Scientist: Our target is a histidine phosphatase family protein from Bacillales: MKKLYCIRHCSAEGQHPDAALTADGEKQALDLFLYMKELEIDVIISSPYVRAKQTVRHLAESKKLKIEVDARLGERRLAGTDLPDWLEHLKRSFEDEHAVLPGGESSYEASKRALSLVDDLLQRKENHIALVTHGNLLALLLKAFDPSAGFHTWQALTNPDVYEIDLTEKRVRRLWA

The starting design is an antibody Fv: VH: EVQLVQSGAEVKKPGASVKVSCKASGYTFTDYDIYWVRQAPGQGLEWIGEIQFDQDDTNFNEKFKSRATLTVDTSTSTAYLELSSLRSEDTAVYYCARGYNLDYWGQGTLVTVSS VL: DIQMTQSPSSLSASVGDRVTITCKASQNIYGWLAWFQQKPGKAPKGLIYSTSNLQSGVPSRFSGSGSGTDFTLTISSLQPEDFATYYCQQHVNNYLTFGQGTKVEIK

Computed backbone of the complex, before any changes:
Amino acid sequence: MKKLYCIRHCSAEGQHPDAALTADGEKQALDLFLYMKELEIDVIISSPYVRAKQTVRHLAESKKLKIEVDARLGERRLAGTDLPDWLEHLKRSFEDEHAVLPGGESSYEASKRALSLVDDLLQRKENHIALVTHGNLLALLLKAFDPSAGFHTWQALTNPDVYEIDLTEKRVRRLWA
Amino acid sequence: EVQLVQSGAEVKKPGASVKVSCKASGYTFTDYDIYWVRQAPGQGLEWIGEIQFDQDDTNFNEKFKSRATLTVDTSTSTAYLELSSLRSEDTAVYYCARGYNLDYWGQGTLVTVSS
Amino acid sequence: DIQMTQSPSSLSASVGDRVTITCKASQNIYGWLAWFQQKPGKAPKGLIYSTSNLQSGVPSRFSGSGSGTDFTLTISSLQPEDFATYYCQQHVNNYLTFGQGTKVEIK
């Protein structure tokens, strides 16, 4: 039985890949560790973004696990520039997965790379896998296993957030309160 | 402001070792990995290795793994590259850089290896 | 490992020209492609990260695009200060590789 624990990073200073956790985000990372220390975790795989790695630092240290980095867990790029109407474009991208803005990637492309990672993990021996990623990509990953997931799922996410995906039963469950 | 300040130029004979320092300031040193890159005269950029703070470990380009040592002193926010068994083709400018995107670079350290 | 191939190796262009530099990866790099500018005697300077995001302070005449294995840096209107060598760089699989560089000469 293989399970994914999909984690959205804690509160961060900004959107740049090197943006660190806020002071509140550091406290949230400790709370996340206290919650997840009771779970069996065999491997931790994180987005390259600094805030993602920082989110699981305490968990990794306690479990004596390295944080593996996989570029496929990086946030979905909406566009090459900041957009004042980005929220409407984000909502549209859940309705039309092939919609793409200049400099960005479509929801289809982002989902494809996330699922490519899941396919590789099916070949690995570890059965309890923590994945650390970002809000848009997390919602897309959940949608691949729960067709009812979408923009409302993204809106309801917190920093941090934790979802369990049971790959055997193809069931999605939110673990974070 | 973020700054990476490297040690001065070195002249070495073949077979010697060199140790280049990179002192960081303006940010929390252990929040960002440190990368080492070199550039031989008239050549492109070549990655040497990185210090992975979140792993308490190092990662190397296989070309350098047997001769390169990466260390840090967190109390002084300083990273070090040591390259041993130097040869003339190791003549290059050596850079440190920080972060996954190499967003800030040191000024470079010229290491010249000649008889 | 992932090979990065830039085209062209060098080019000459006039002030005001549109300049395009391409970079090909030997396998999918999932948009983790950066562009650097290096002037003679200076350290490289980051221009673009994650395919298309401008680094702070980089003029809007620079843009990046691409996906999968094929990526492009564009300078929409070349300026005298854009004389430099440009490098693409991938960072996946805990390994960094740079393209061989493209020298842009201004007439």
């Amino acid at each position: 039985m293989k399970k994914l624990y999909c984690i959205r990073h804690c509160s961060a200073e900004g959107q740049h890949p090197d943006a660190a956790l806020t002071a509140d985000g550091e406290k949230q990372a400790l709370d996340l560790f206290l919650y997840m220390k009771e779970l069996e975790i065999d491997v931790i795989i994180s987005s390259p973004y600094v805030r993602a790695k920082q989110t699981v630092r305490h968990l990794a240290e306690s479990k004596k696990l390295k944080i593996e980095v996989d570029a496929r867990l990086g946030e979905r790029r909406l566009a090459g520039t900041d957009l004042p109407d980005w929220l409407e474009h984000l909502k549209r991208s859940f309705e039309d997965e092939h919609a793409v803005l200049p400099g960005g990637e479509s929801s289809y492309e982002a989902s494809k790379r996330a699922l490519s990672l899941v396919d590789d993990l099916l070949q690995r021996k570890e059965n309890h896998i923590a994945l650390v990623t970002h809000g848009n990509l997390l919602a897309l990953l959940l949608k691949a296993f729960d067709p009812s997931a979408g923009f409302h799922t993204w809106q309801a996410l917190t920093n941090p957030d934790v979802y369990e995906i049971d790959l055997t039963e193809k069931r999605v469950r939110r673990l974070w309160a | 402001e973020v700054q990476l300040v490297q040690s001065g130029a070195e002249v070495k004979k073949p077979g010697a070792s060199v140790k280049v320092s990179c002192k960081a300031s303006g940010y929390t040193f252990t929040d960002y990995d440190i990368y080492w890159v070199r550039q031989a005269p008239g050549q492109g950029l070549e990655w040497i290795g990185e210090i992975q703070f979140d792993q308490d470990d190092t990662n190397f380009n296989e070309k350098f793994k047997s001769r390169a040592t990466l260390t840090v002193d967190t109390s002084t926010s300083t990273a070090y590259l040591e390259l041993s068994s130097l040869r003339s083709e190791d003549t290059a400018v050596y850079y440190c850089a920080r972060g996954y995107n190499l967003d800030y670079w040191g000024q470079g350290t010229l290491v010249t290896v000649s008889s | 490992d992932i090979q990065m191939t830039q085209s062209p190796s060098s080019l000459s262009a006039s002030v005001g020209d549109r300049v395009t530099i391409t970079c090909k990866a030997s396998q999918n790099i999932y948009g983790w492609l950066a562009w650097f500018q290096q002037k003679p005697g200076k350290a490289p300077k980051g221009l673009i990260y994650s395919t298309s995001n401008l680094q702070s302070g980089v003029p809007s005449r620079f843009s990046g695009s691409g996906s999968g294995t094929d990526f492009t840096l564009t300078i929409s209107s070349l300026q005298p200060e854009d004389f430099a060598t440009y490098y693409c760089q991938q960072h996946v699989n805990n390994y960094l590789t740079f393209g061989q560089g493209t020298k842009v000469e201004i007439k």

How does it sit on the target?

Colleague: Every structure and change in binding here is a computed prediction, not a measurement. HC and LC mark the binder's heavy and light chains, each numbered sequentially.

HC Asp33 and HC Asp54 form salt bridges with target Lys53, while HC Tyr32 and HC Tyr100 hydrogen-bond to target Asp18. LC Trp32 rests against target Pro48, Tyr49 and Ala71, and LC Tyr49 against target His16 and Pro17.

Scientist: Does LC Tyr49Thr leave binding unchanged?

Colleague: No, predicted binding drops sharply. Threonine is probably too short to replace this framework ring against target His16 and Pro17, though the variant's pose is too uncertain to say more.

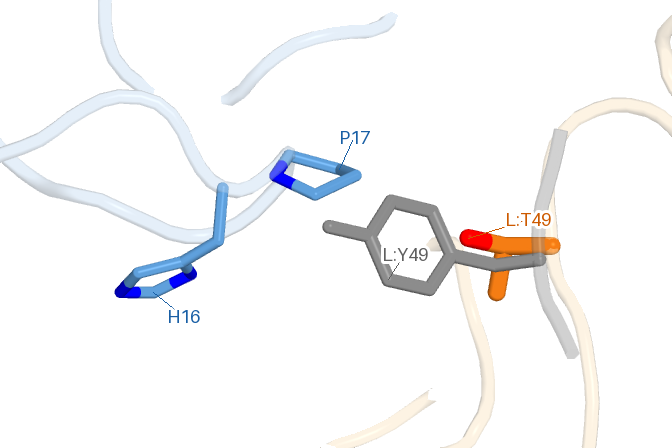
LC Tyr49Thr with target His16 and Pro17, the old side chain in gray, the new in orange and the target in blue. The close-ups each come from a single predicted structure, whose polar contacts are dashed; the description keeps to bonds found in a majority of the models.

Scientist: Is HC Gln55Asn better, worse or the same as the baseline?

Colleague: About the same, as predicted. The shorter CDR-H2 side chain lets go of target Lys66 and Ile67. New contacts may compensate, including HC Phe53 against target Lys53 and Arg57.

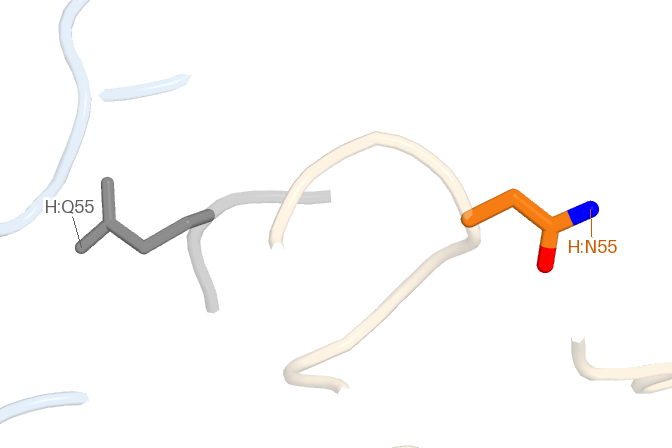
HC Gln55Asn, with the old binder overlaid on the new pose and no target residue near enough to draw.

Scientist: Would LC Trp32Tyr help or hurt?

Colleague: It is predicted to help greatly, and becomes the baseline. In CDR-L1, tyrosine keeps tryptophan's packing and its hydrogen bond to the target Ala71 backbone. LC Asn93 now bonds to that backbone too, and LC Asn94 meets target Val69, so the smaller ring may let CDR-L3 settle closer.

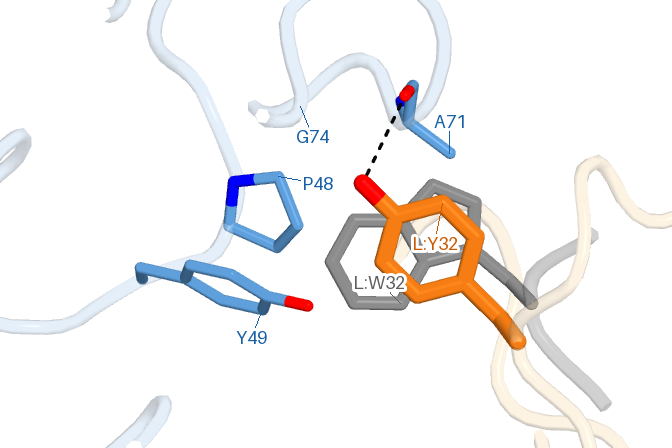
LC Trp32Tyr with target Pro48, Tyr49, Ala71 and Gly74.

Scientist: If LC Asn94Pro were the only difference from the baseline, would binding remain the same?

Colleague: No, it is expected to decrease. The contact with target Val69 disappears, as does the bond from LC Asn93 to target Ala71. Proline restricts the backbone and may distort CDR-L3.

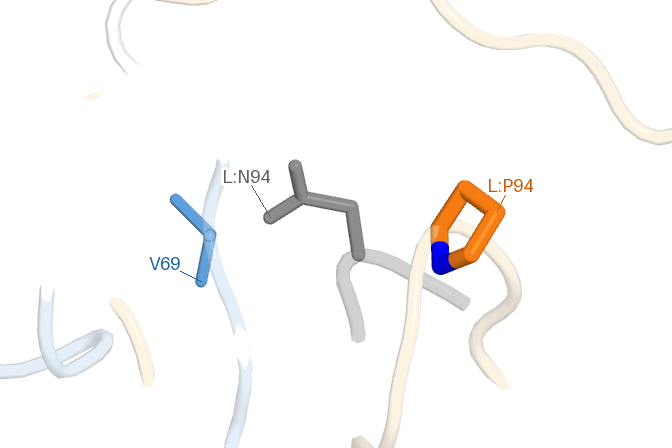
LC Asn94Pro with target Val69.

Scientist: Summarise the binding consequence of HC Asp31Asn + HC Tyr100Asp + LC Val92Leu.

Colleague: Reduced binding in the model. HC Asn31 hydrogen-bonds to target Gln54, LC Leu92 makes a backbone bond with target Ala71, and HC Asp100 pairs with target Lys53. However, CDR-H3 loses the tyrosine's packing against target Pro17 and Pro48 and its backbone bond to target Asp18. The new polar contacts may not repay that loss, but no substitution is isolated.

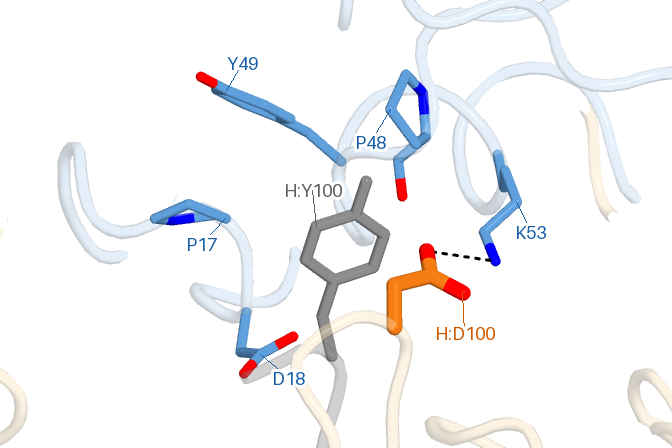
HC Tyr100Asp with target Pro17, Asp18, Pro48, Tyr49 and Lys53.

Scientist: Would swapping the baseline for the HC Asn101Thr variant improve our hit?

Colleague: Yes, a predicted improvement, and it is carried forward. Asparagine at this CDR-H3 position only grazes the target loop from His16 to Asp18. Threonine packs against target His16 and Pro17 and bonds to Asp18 through both backbone and side chain. Its methyl and hydroxyl seem to suit a loop that presents rings beside a carboxylate.

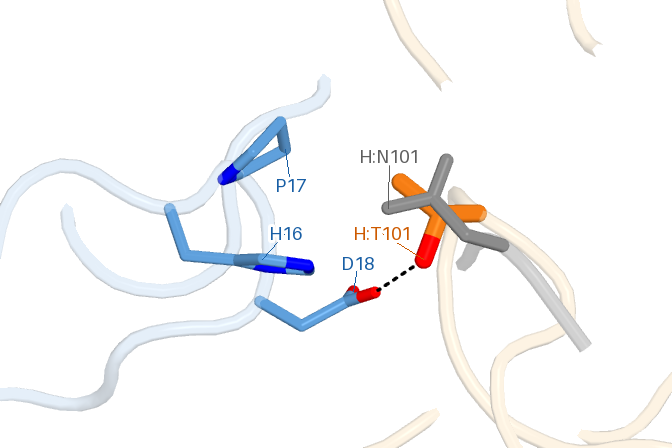
HC Asn101Thr with target His16, Pro17 and Asp18.

Scientist: Does HC Asp33Pro leave binding unchanged?

Colleague: No, computed binding goes down. CDR-H1 loses its salt bridge to target Lys53. HC Gln52 gains a hydrogen bond to that lysine, but a neutral partner is probably a poorer match, and proline may also strain the loop.

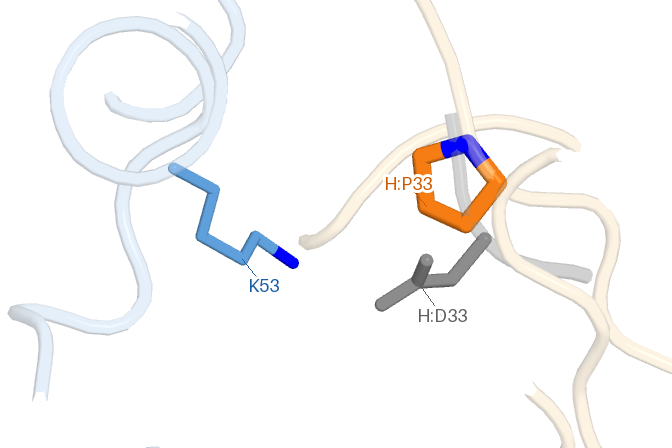
HC Asp33Pro with target Lys53.

Scientist: Is HC Asp57Glu + LC Tyr32Phe + LC Tyr49Asn better, worse or the same?

Colleague: Worse, by prediction. LC Phe32 still packs but lacks the hydroxyl to bond with the target Ala71 backbone, and LC Asn49 hardly reaches target His16 and Pro17. Either loss could matter. HC residue 57 stays at the fringe of target Lys66.

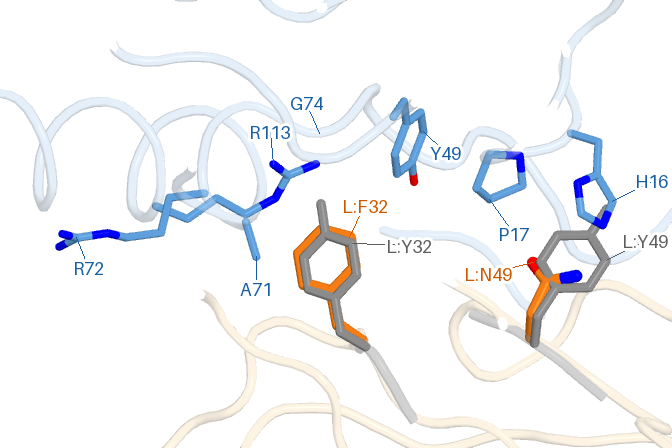
LC Tyr32Phe + LC Tyr49Asn with target His16, Pro17, Tyr49 and Ala71 among the residues drawn.

Scientist: Would HC Gln52Glu + HC Thr101Asn + LC Tyr32Trp help or hurt?

Colleague: It is predicted to hurt badly. HC Asn101 gives up threonine's hold on the target Asp18 loop, and HC Glu52 only brushes target Lys53. LC Trp32 touches more of the target than tyrosine does, yet undoing both earlier gains probably explains the fall.

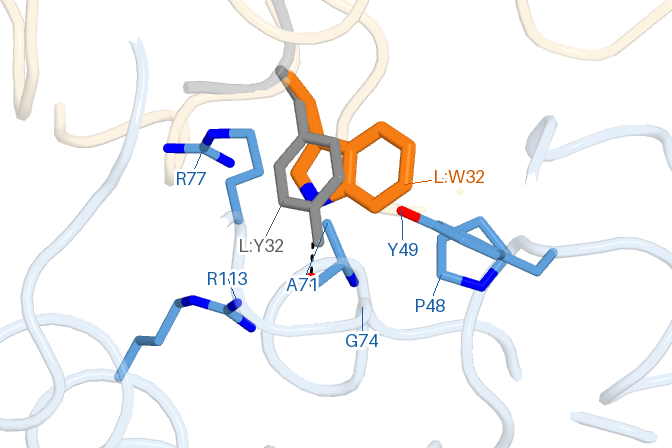
LC Tyr32Trp with target Pro48, Tyr49, Ala71, Gly74, Arg77 and Arg113.

Scientist: If HC Asp56Ser + LC Ser50Arg + LC Ser52Arg were the only differences, would binding remain the same?

Colleague: No, modelled binding decreases steeply. LC Arg50 adds contacts, including a salt bridge to target Glu105. But both CDR-L2 arginines lie near target Arg77, and LC Arg50 also approaches target Arg113, so repulsion may outweigh the gains. HC residue 56 makes little contact either way.

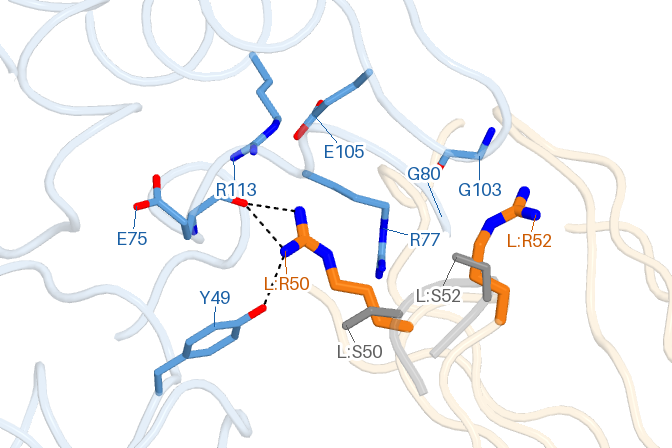
LC Ser50Arg + LC Ser52Arg with target residues including Arg77, Glu105 and Arg113.

Scientist: Summarise the consequence of HC Gln55Asn on the present baseline.

Colleague: Essentially unaltered predicted binding. Both amides now merely skim target Lys66 and Ile67, so there seems little to lose. Glutamine stays.

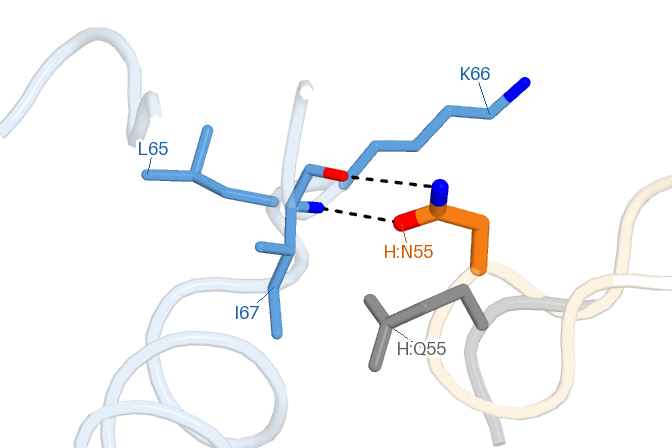
HC Gln55Asn with target Leu65, Lys66 and Ile67.

Scientist: Would moving to HC Gly99His improve our hit?

Colleague: No, a large predicted setback. Histidine packs against and bonds to target Asp18, which glycine scarcely contacts. But HC Tyr100 loses its backbone bond to that aspartate, and HC Thr101 comes off target His16. The added bulk may displace its CDR-H3 neighbours.

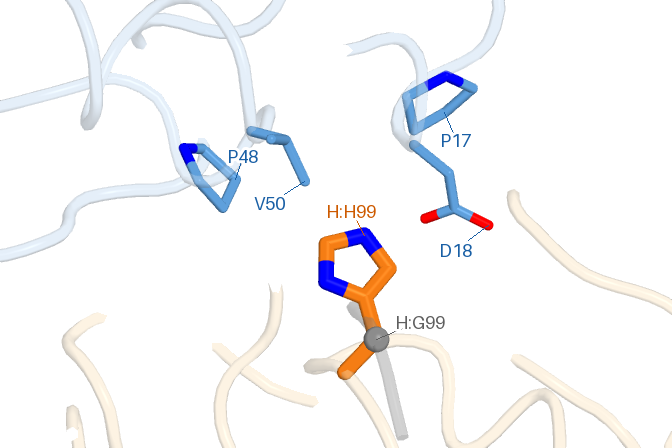
HC Gly99His with target Pro17, Asp18, Pro48 and Val50.

Scientist: Does HC Thr101Tyr + HC Asp103Ile + LC Asn94Asp leave binding unchanged?

Colleague: No, predicted binding goes down. HC Ile103 removes a negative charge near target Asp18, and LC Asp94 packs against target Val69. However, HC Tyr101 keeps only the contact with target Pro17, and the bonds from HC residues 100 and 101 to target Asp18 vanish. That plausibly costs more than the charge relief returns.

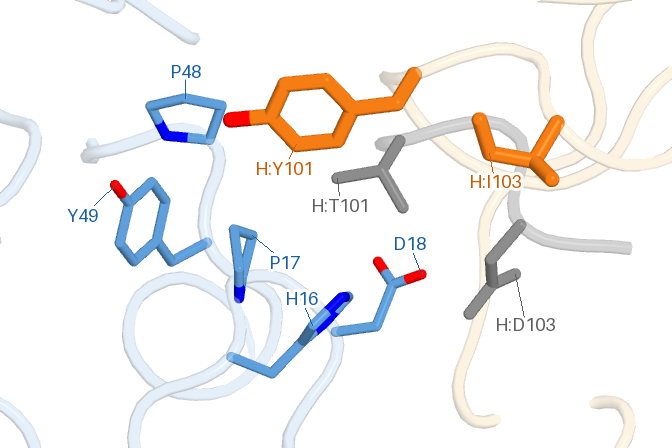
HC Thr101Tyr + HC Asp103Ile with target His16, Pro17, Asp18, Pro48 and Tyr49.

Scientist: Is HC Thr58Ala + LC Asn53Ser + LC Val92Phe better, worse or the same?

Colleague: Better in the predictions, and all three enter the baseline. In CDR-L3, phenylalanine lies against target Ala71 and Arg72, where valine barely reaches Ala71. HC residue 58 has no stable contact before or after, and LC residue 53 stays marginal near target Gly80. The ring is the likeliest contributor, though its effect is not isolated.

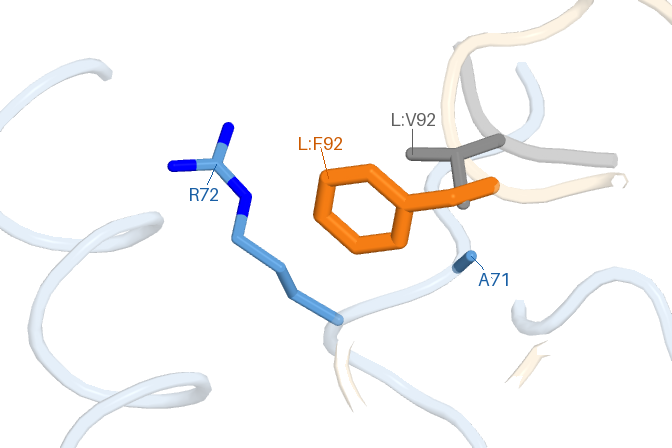
LC Val92Phe with target Ala71 and Arg72.

Scientist: Would HC Thr30Gln help or hurt?

Colleague: Neither, really, according to the model, so threonine stays. This CDR-H1 position loses its backbone hydrogen bond to target Arg57, and the contacts don't explain why that costs so little.

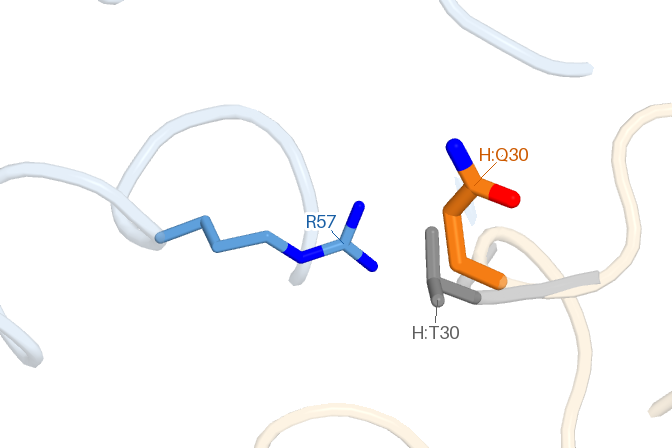
HC Thr30Gln with target Arg57.

Scientist: If HC Thr101Asn + LC Tyr32Trp + LC Phe92Val were the only differences, would binding remain the same?

Colleague: No, it is expected to decrease greatly. HC Asn101 loses the bonds to target Asp18, and LC Val92 no longer reaches target Arg72. LC Trp32 keeps the bond to target Ala71, but LC Asn94 loses its bond to target Val69. This supports the three replaced residues as a group, without dividing the credit.

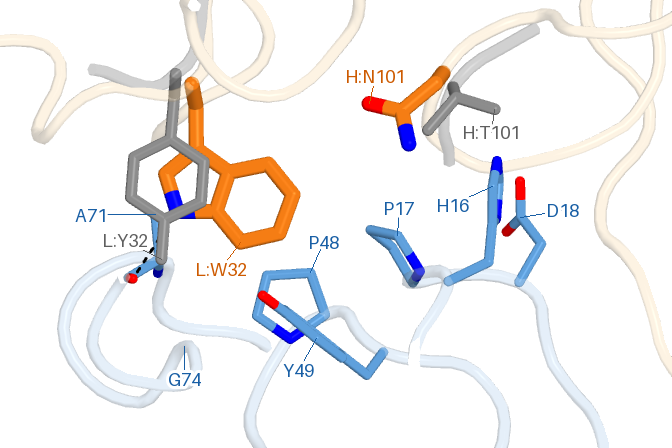
LC Tyr32Trp + HC Thr101Asn with target residues including His16, Pro17, Asp18 and Ala71.

Scientist: Which design is best overall?

Colleague: The one carrying HC Thr58Ala + HC Asn101Thr + LC Trp32Tyr + LC Asn53Ser + LC Val92Phe. It is predicted to bind far better than the start, with a confidently modelled interface: VH: EVQLVQSGAEVKKPGASVKVSCKASGYTFTDYDIYWVRQAPGQGLEWIGEIQFDQDDANFNEKFKSRATLTVDTSTSTAYLELSSLRSEDTAVYYCARGYTLDYWGQGTLVTVSS VL: DIQMTQSPSSLSASVGDRVTITCKASQNIYGYLAWFQQKPGKAPKGLIYSTSSLQSGVPSRFSGSGSGTDFTLTISSLQPEDFATYYCQQHFNNYLTFGQGTKVEIK

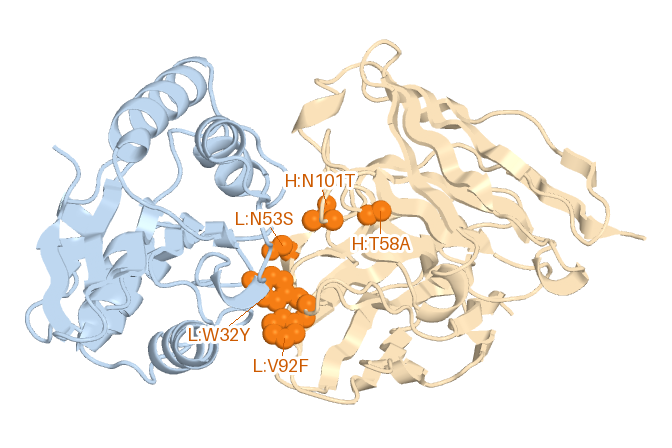
The final complex, with the target pale blue, the binder pale orange and side chains that differ from the start as orange spheres.

Scientist: What does this target want from a binder?

Colleague: The predictions favor a close fit to the target loop from His16 to Asp18: a small, branched, hydroxyl-bearing HC Thr101, an aromatic LC Tyr49, no side chain at HC Gly99, and probably a ring at HC Tyr100. Around target Ala71, they favor LC Tyr32 over tryptophan and, less certainly, a large hydrophobic LC Phe92. Target Lys53 is well served by the acidic HC Asp33, while HC positions 30 and 55 tolerate the substitutions tried.

They argue against proline at HC 33 or LC 94, bulk at HC 99, and probably positive charges facing target Arg77 and Arg113. Added contacts tend not to improve predicted binding when they cost the hydrogen bonds from CDR-H3 to target Asp18.